# A nanobody interface on a nucleoside phosphorylase

The target is the pyrimidine/purine nucleoside phosphorylase from Gallionellaceae, and the binder is a nanobody. Residues are numbered sequentially along each chain as shown, not by an antibody scheme.

Target sequence: MSDKFDNVSVGKKANVFFDGKCVSHSVYFSDGSRKTCGVILPDSQLTFNVGAPELMEITCGECSVKVAGESAFKTYAAGSSFKVAGNSSFEIRTGAEAVDYVCSFG

Starting nanobody, the first working design: EVQLVESGGGLVQAGESLRLSCAASGSISGIEGAGWYRQPPGKQREGVAAIFDGGLIYYAESVKGRFAISKANAKNTVYLQMNSLRPEDTAVYYCKVFLPRNDYWGQGTQVTVSS

The predicted pose of the binder on its target:
Amino acid sequence: MSDKFDNVSVGKKANVFFDGKCVSHSVYFSDGSRKTCGVILPDSQLTFNVGAPELMEITCGECSVKVAGESAFKTYAAGSSFKVAGNSSFEIRTGAEAVDYVCSFG
Amino acid sequence: EVQLVESGGGLVQAGESLRLSCAASGSISGIEGAGWYRQPPGKQREGVAAIFDGGLIYYAESVKGRFAISKANAKNTVYLQMNSLRPEDTAVYYCKVFLPRNDYWGQGTQVTVSS
């Protein structure tokens, strides 16, 4: 699987959340869809609220995630993903390394 | 929370025009763009048009030259001008807005095009 997106437009302005612990850029595809590519810094514990449903693909590093309504945190490493239902939330925790991700919207 | 209110749908004859509106309110700081999607009867939702900050615009091939997406200078409203409507344009039309961290959907408005 390619680690690059081809033929896309990238928003030059970074999206900065949680005092800089999470930073992303929007990526716009020729079919009119959008994804974000982002990084969560080490030693972070962040709660994200979700509007439209999301697919979070972990592309580098390892994190622990608890999706609202689930009983426990689960570990996600590079190459794995998790889904979050619309109008829900998740908590994500990083250890000693930063985590890279791609977020897609349903 | 973001609230989206679509309007402008209805029943029209083939060849006629409609203009859809989508007004956004709530926690809408930093909207990066908006789009229109449609779900024809018995089919999956499909993208129709999108407009992003900086002027990037997308149209599905099936609507190119007939539909036009735009934003009003009055903030937080996006429009879809639908000209030369065809029966196959019959669908529920949904607005979607793109914020830095989240996307949000509207509830949809019905467009029915009779022959």

The structures and every verdict on binding given here are computed; none comes from an experiment.

## CDR3 and CDR2 around R34 and the S30–G32 turn

The first candidate carries two substitutions in the binder's CDR3, F98M and N102Y. In the working design, F98 lies against the target's R34. N102 hydrogen-bonds to R34 through its backbone, while its side chain reaches the backbone of the target's N49. The candidate is expected to be a much weaker binder, and the working design stands. The model no longer places the nanobody with confidence, so there are no new contacts to read. A plausible reason is that methionine lacks the flat aromatic face that F98 offers to R34, though N102Y may be equally to blame.

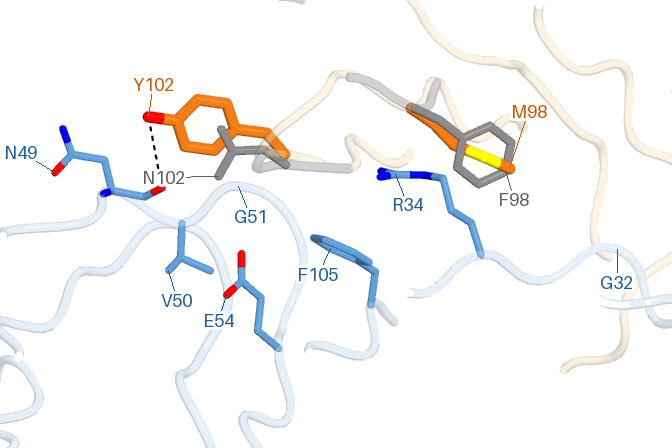
Close-up of F98M and N102Y, with the old side chains in gray, the new ones in orange and the target's residues, including R34, N49 and E54, in blue. The close-ups each come from a single predicted structure, whose polar contacts are dashed; the description keeps to bonds found in a majority of the models.

The next candidate combines Y58N in CDR2 with F98I in CDR3. Y58 covers the target's S30, D31 and G32 and hydrogen-bonds through its side chain to the backbone of D31; F98 again rests on R34. Predicted affinity decreases sharply, and neither change is kept. No reliable placement survives from which to read what N58 or I98 would touch. Both substitutions remove an aromatic ring, which probably costs contact surface, but the pair cannot be separated.

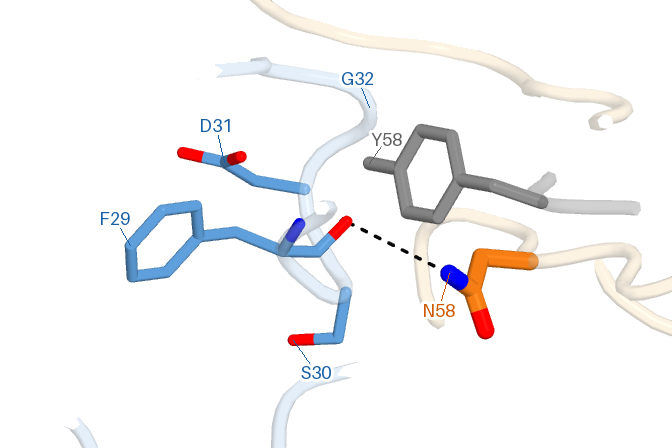
Close-up of Y58N beside the target's F29, S30, D31 and G32.

## P100 and its neighbours in CDR3

P100L is the only substitution in the following candidate. P100, in the binder's CDR3, packs against N15 and F17 of the target. The change is expected to reduce affinity severely, so P100 stays. The modelled complex becomes too uncertain to assign contacts to L100. Since leucine is also hydrophobic, lost greasiness is an unlikely explanation; proline's rigidity may matter more, holding the loop in a shape that leucine does not enforce.

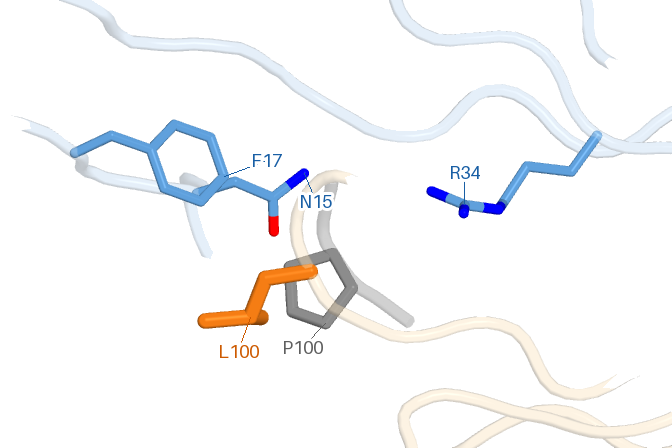
Close-up of P100L beside the target's N15, F17 and R34.

Y58N returns in another candidate, now joined by N102L. Y58 still covers the S30–G32 turn, and N102 still bonds to R34 through its backbone and to the backbone of N49 through its side chain. This candidate, too, is expected to be a much weaker binder and is set aside. Its pose is unreliable, leaving the new contacts unknown. Leucine cannot replace the side-chain hydrogen bond of N102, and asparagine cannot replace the ring of Y58; either loss could contribute.

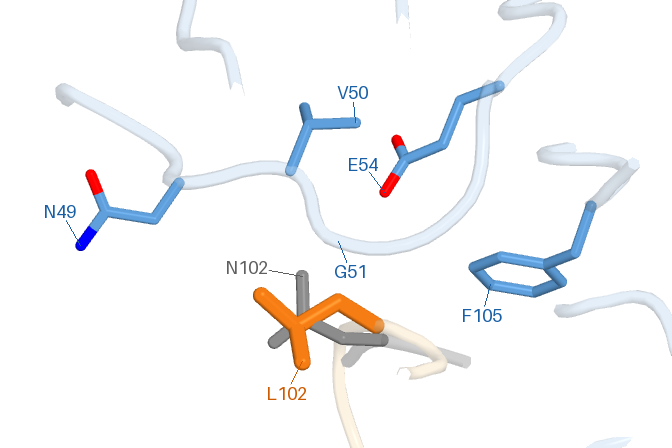
Close-up of N102L beside the target's N49, V50, G51, E54 and F105.

One candidate changes position 98 alone, with F98K. The phenylalanine it replaces packs on the target's R34. Predicted affinity falls by a large margin, and the working design keeps F98. K98 has no dependable contacts to describe. Here the likely reason is charge: lysine brings a positive group towards an arginine that is itself positive.

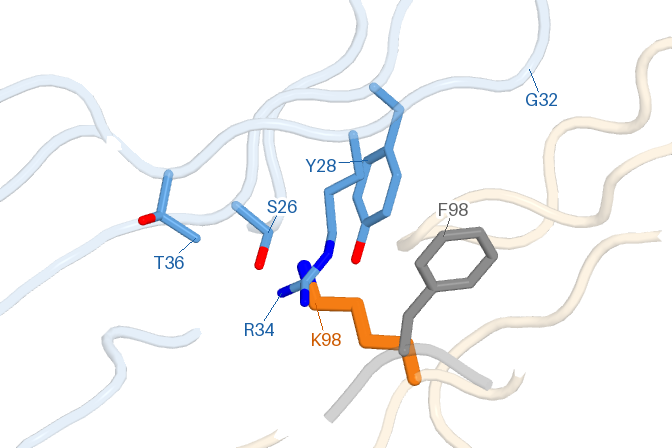
Close-up of F98K, with the variant laid onto the earlier design's pose, beside the target's S26, Y28, G32, R34 and T36.

## R101 between F17, F48 and E54

The next candidate pairs F52Y in CDR2 with R101I in CDR3. F52 packs on the target's Y28. R101 lies across F17 and F48 and forms a salt bridge with E54. The pair is expected to reduce affinity greatly, and it is not carried forward. The model gives no clear view of how Y52 or I101 would sit. R101I gives up a charge pair and F52Y adds a hydroxyl to a hydrophobic contact, but the result does not say which matters.

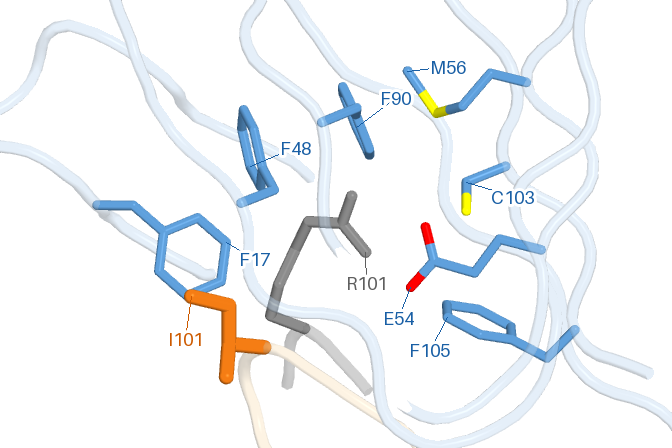
Close-up of R101I beside the target's F17, F48, E54, M56, F90, C103 and F105.

A50V, in CDR2, and R101P, in CDR3, come together in another candidate. A50 only grazes the target's G32, whereas R101 has the contacts with F17, F48 and E54 just described. The candidate is expected to be a weaker binder, a plain loss but not a collapse, and the working design is unchanged. V50 still just brushes G32, and P101 still packs on F17 and F48, without the salt bridge. F52 gains packing on R34, but L99 and N102 lose their backbone hydrogen bonds to R34, and W105 loses its packing on G106. Proline may have shifted the CDR3 backbone, which would fit those losses.

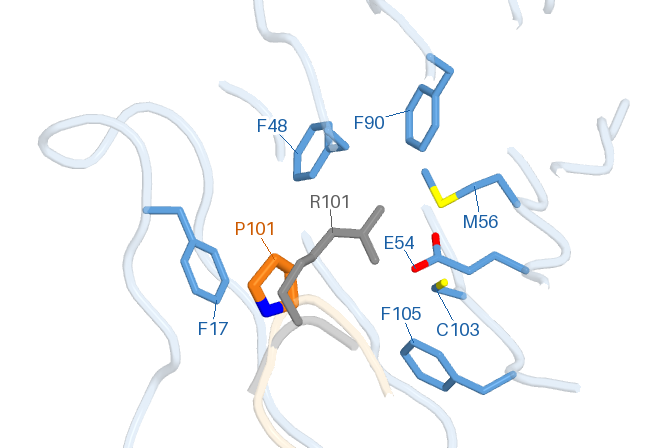
Close-up of R101P beside the target's F17, F48, E54, M56, F90, C103 and F105.

## Positions 98 and 102 beside R34

The following candidate carries F98H and N102A, both in CDR3. F98 packs on the target's R34; N102 bonds to R34 through its backbone and to the backbone of N49 through its side chain. Predicted affinity increases plainly, and both substitutions enter the working design. H98 keeps the packing on R34 and adds a hydrogen bond to it. A102 retains the backbone bond to R34 but gives up the link to N49. Elsewhere, E32 now packs on Y28 and A50 on G32. Histidine offers both an aromatic ring and a polar group, which may suit R34, although the share owed to N102A is unknown.

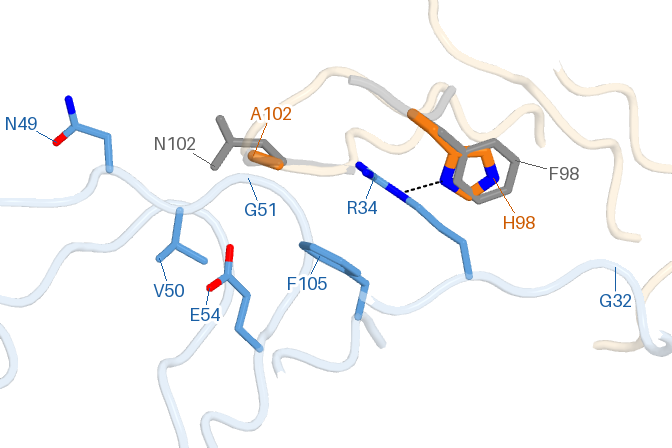
Close-up of F98H and N102A beside the target's G32, R34, N49, V50, G51, E54 and F105.

From this new working design, the next candidate takes H98R and R101S. H98 both packs on and hydrogen-bonds to the target's R34, and R101 spans F17 and F48 while pairing with E54. The candidate is expected to be far weaker, and H98 and R101 remain. No firm position emerges for either new side chain. Arginine at 98 would set like charges side by side, as lysine would, while serine is too short to replace much of R101's reach; the two effects are not isolated.

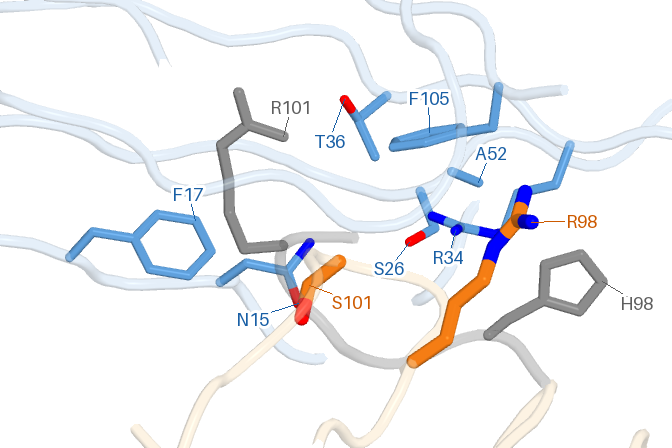
Close-up of H98R and R101S beside the target's N15, F17, S26, R34, T36, A52 and F105.

## D103 near R34, A52 and F105

D103N is a single substitution in CDR3. D103 forms a salt bridge with the target's R34, shares a backbone-to-backbone hydrogen bond with A52 and packs on F105. Predicted affinity drops steeply, and D103 is kept. The interface is no longer modelled with confidence, so N103 cannot be given contacts. Asparagine is close to aspartate in size but carries no charge, so loss of the salt bridge is the obvious suspect, though not a proven one.

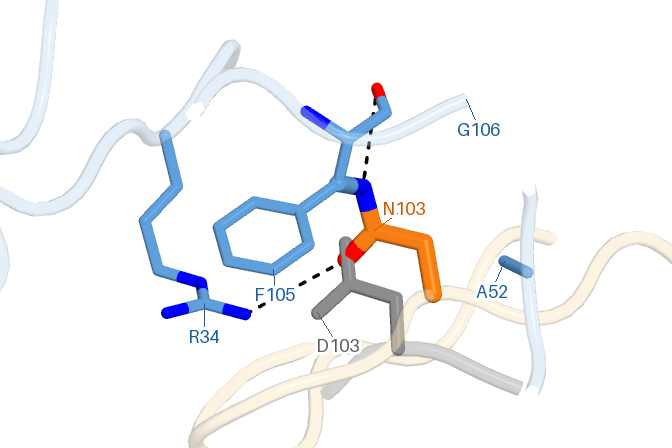
Close-up of D103N beside the target's R34, A52, F105 and G106.

Another candidate places a different side chain at the same position, D103Y. The contacts at stake are the same: the charge pair with R34, the backbone link to A52 and the packing on F105. It is expected to be a much weaker binder, and the working design again stays as it is. Where Y103 would settle is unclear. Tyrosine is far larger than aspartate as well as uncharged, so crowding is a reasonable guess.

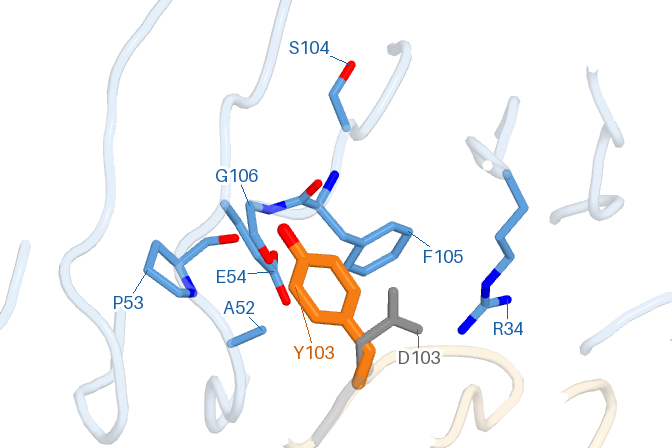
Close-up of D103Y, with the variant laid onto the earlier design's pose, beside the target's R34, A52, P53, E54, S104, F105 and G106.

## P100 and A102 along the CDR3 loop

The next candidate joins P100Y to A102S. P100 packs on the target's N15 and F17, and A102 hydrogen-bonds to R34 through its backbone. The combination is expected to reduce affinity heavily and is not adopted. The predicted complex is too unsettled to show what Y100 and S102 touch. The larger change is at 100, where tyrosine brings bulk and, like leucine, lacks proline's rigidity; whether serine adds to the harm is unknown.

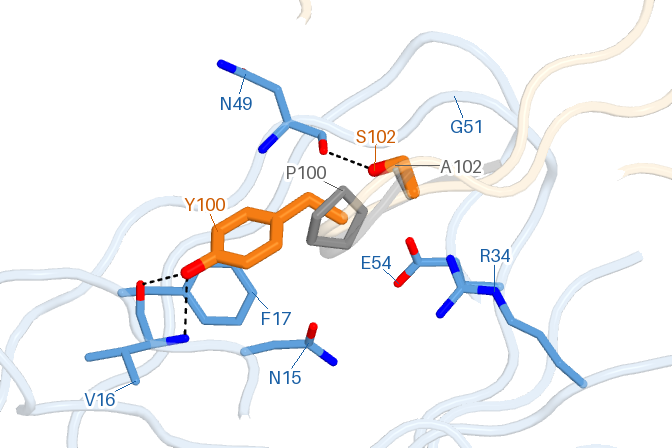
Close-up of P100Y and A102S beside the target's N15, V16, F17, R34, N49, G51 and E54.

## F52 on Y28, and R101 with its neighbour D103

F52V in CDR2 and R101F in CDR3 make up the following candidate. In the working design F52 now packs on the target's Y28, G32 and R34, while R101 keeps its packing on F17 and F48 and its salt bridge with E54. Predicted affinity decreases plainly, and neither substitution is retained. V52 holds on to Y28 only, F101 to F17 only, and L56 loses its packing on Y28. Valine is smaller than phenylalanine and has no ring, which probably explains the thinner contact from CDR2.

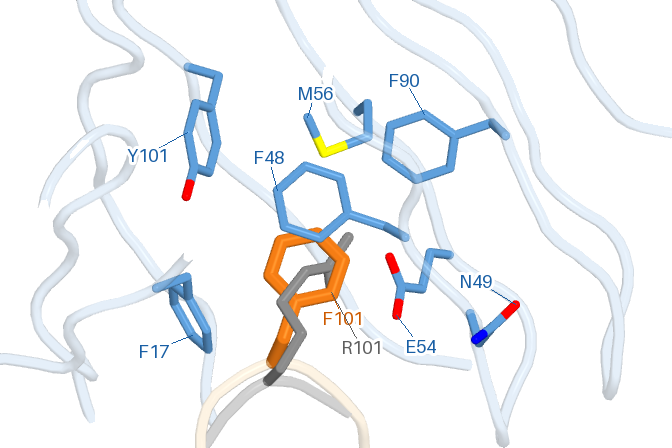
Close-up of R101F beside the target's F17, F48, N49, E54, M56, F90 and Y101.

The next candidate carries R101N and D103E. R101 has its usual place over F17 and F48 with E54 as charge partner; D103 pairs with R34, bonds to A52 backbone to backbone and packs on F105. The candidate is expected to be a weaker binder, by a clear margin, and is dropped. N101 packs on F17 alone. E103 preserves all that D103 does and also packs on R34, yet E32 loses its packing on Y28 and H98 its hydrogen bond to R34. Asparagine is shorter and more polar than the aliphatic part of arginine, a likely handicap beside phenylalanines.

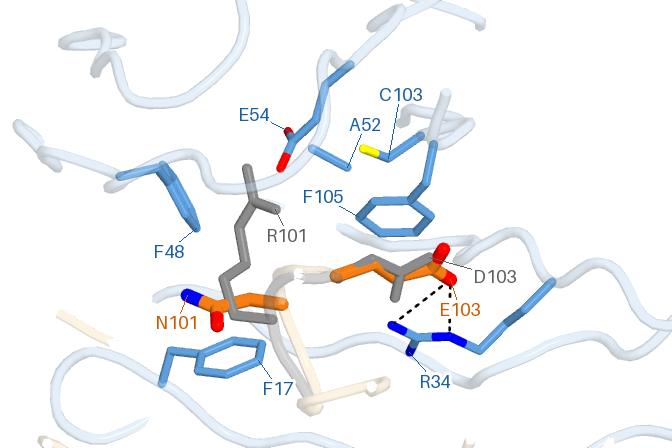
Close-up of R101N and D103E beside the target's F17, R34, F48, A52, E54, C103 and F105.

D103A stands alone in the candidate that follows. D103's salt bridge with R34, backbone bond to A52 and packing on F105 are all still in place beforehand. This substitution is expected to enhance affinity plainly, and A103 joins the working design. A103 keeps the bond to A52 and the packing on F105, and only the salt bridge goes. K96 of the binder now hydrogen-bonds to the backbone of F105 and packs on it, while E32 exchanges packing on Y28 for packing on R34. The salt bridge is therefore not essential in the model. Alanine may succeed because it is small and nonpolar, unlike asparagine or tyrosine, but the contacts do not fully explain so wide a gap.

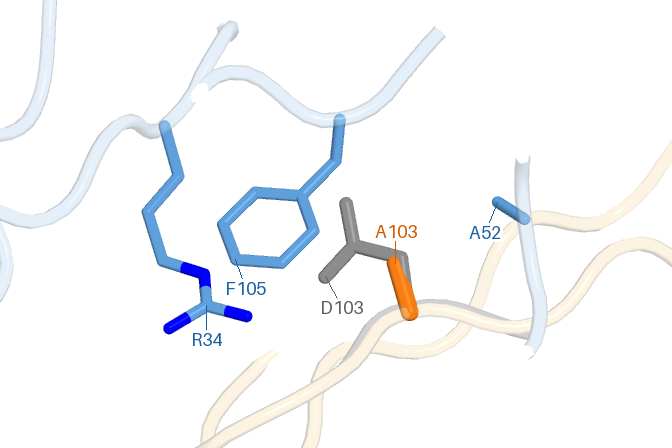
Close-up of D103A beside the target's R34, A52 and F105.

## R101 and Y104 at the edges of CDR3

The next candidate has R101V and Y104F. R101 packs on the target's F17 and F48 and pairs with E54; Y104 packs on G51. Predicted affinity is practically unchanged, and the working design keeps both original residues. V101 still packs on both phenylalanines, and F104 still packs on G51. The salt bridge disappears without a visible net penalty, perhaps because valine's hydrophobic surface suits F17 and F48, though a small effect from Y104F could mask another.

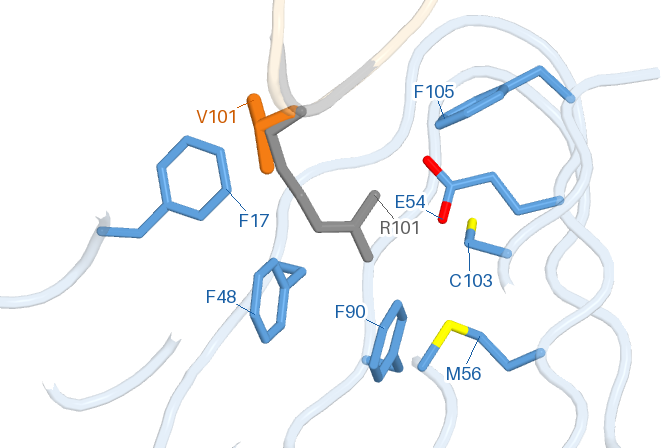
Close-up of R101V beside the target's F17, F48, E54, M56, F90, C103 and F105.

## L56 on Y28, and H98 on R34

L56Y in CDR2 and H98Y in CDR3 come next. L56 packs on the target's S9 and Y28; H98 packs on R34 and hydrogen-bonds to it. The candidate is expected to bind about as well as the working design, which is left as it is. Y56 keeps Y28, loses S9 and gains a side-chain hydrogen bond to the backbone of F29. Y98 still packs on R34 but without the hydrogen bond, and K96 loses its packing on F105. These gains and losses may roughly cancel.

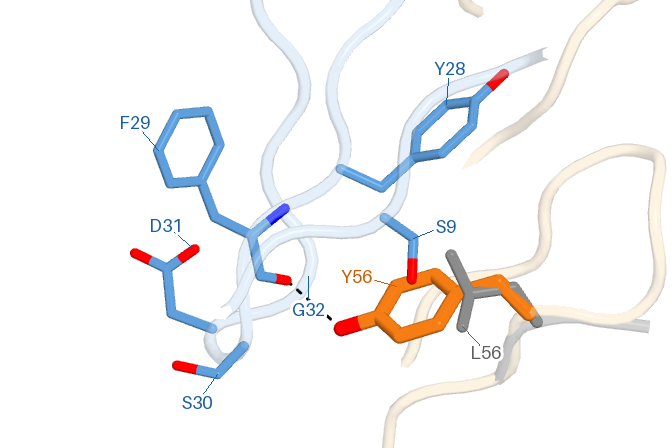
Close-up of L56Y beside the target's S9, Y28, F29, S30, D31 and G32.

## CDR1 over S26 and R34

One candidate combines E32Q in CDR1 with R101I in CDR3. E32 hydrogen-bonds to the target's S26 and Y28, packs on R34 and forms a salt bridge with it. R101 still bridges to E54 from its place on F17 and F48. Predicted affinity increases plainly, and both substitutions are carried forward. Q32 hydrogen-bonds to N15, S26 and R34, while I101 packs on F17 and F48. Isoleucine's hydrophobic side chain probably suits the two phenylalanines, and glutamine can still hydrogen-bond without a charge, but the gain cannot be divided between them.

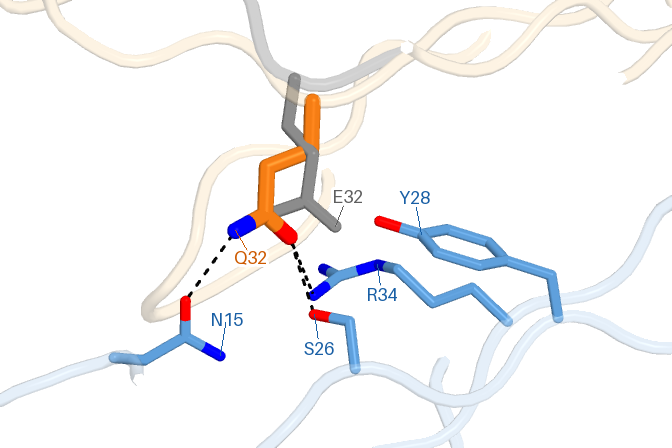
Close-up of E32Q beside the target's N15, S26, Y28 and R34.

A further CDR1 candidate has the single substitution G30N. G30 makes no lasting contact with the target. The effect on predicted affinity is negligible, and G30 is retained. N30 finds no steady partner either, and the only listed shift is that L56 loses its packing on S9. A side chain that meets nothing on the target would be expected to matter little.

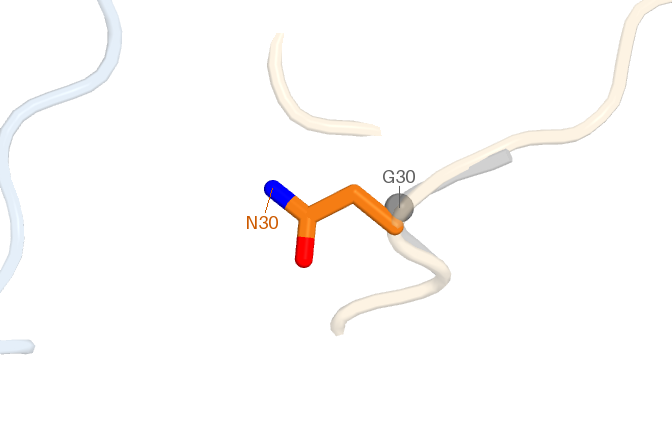
Close-up of G30N, where no target residue is close enough to be drawn.

## The resulting interface

The best design is the working design as it stood before G30N. It differs from the starting nanobody by E32Q, F98H, R101I, N102A and D103A, and is expected to be a much stronger binder, with a confidently modelled interface.

Final design: EVQLVESGGGLVQAGESLRLSCAASGSISGIQGAGWYRQPPGKQREGVAAIFDGGLIYYAESVKGRFAISKANAKNTVYLQMNSLRPEDTAVYYCKVHLPIAAYWGQGTQVTVSS

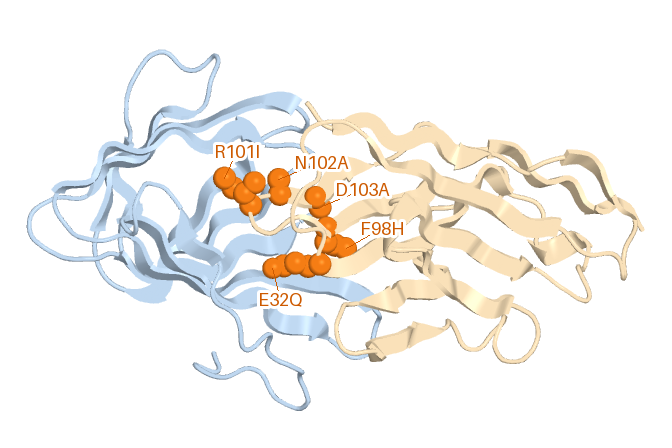
The whole final complex, with the target in pale blue, the binder in pale orange and the side chains that differ from the start as orange spheres.

## What this target wants from a binder

The predictions favor a CDR3 that lies along the target's R34, F17, F48 and F105, supported by CDR2 on Y28 and the S30–G32 turn.

At 98, facing R34, they favor an aromatic side chain. Histidine sits in the best design, and tyrosine holds level alongside L56Y. Lysine fails alone, and arginine fails in company, so positive charge is best avoided; methionine and isoleucine also fare badly, each with a partner change.

Position 100 favors proline against N15 and F17. Leucine fails there alone, and tyrosine fails together with A102S.

At 101, the predictions favor a branched hydrophobic side chain over F17 and F48. Isoleucine belongs to the best design and valine is neutral in its pair, so the salt bridge to E54 looks dispensable. Isoleucine also appears in a failed pair with F52Y, however, so context matters. Serine, asparagine, phenylalanine and proline all occur in losing pairs.

Small alanine is favored at 102 and 103. At 102 the evidence is shared with F98H, and the bond to R34 comes from the backbone. At 103 the evidence is direct: alanine helps, whereas asparagine and tyrosine do great harm.

At 32, glutamine is a good polar partner for N15, S26 and R34, though its benefit is entangled with that of R101I. In CDR2, the predictions favor keeping the aromatic rings of F52 and Y58: every change there sits in a losing candidate, always beside another substitution. Position 30 appears to offer little either way.

The broader lesson is that a salt bridge in a model is not automatically worth keeping. Those from 32, 101 and 103 are all absent from the best design, where shape, hydrophobic cover and neutral hydrogen bonds take their place.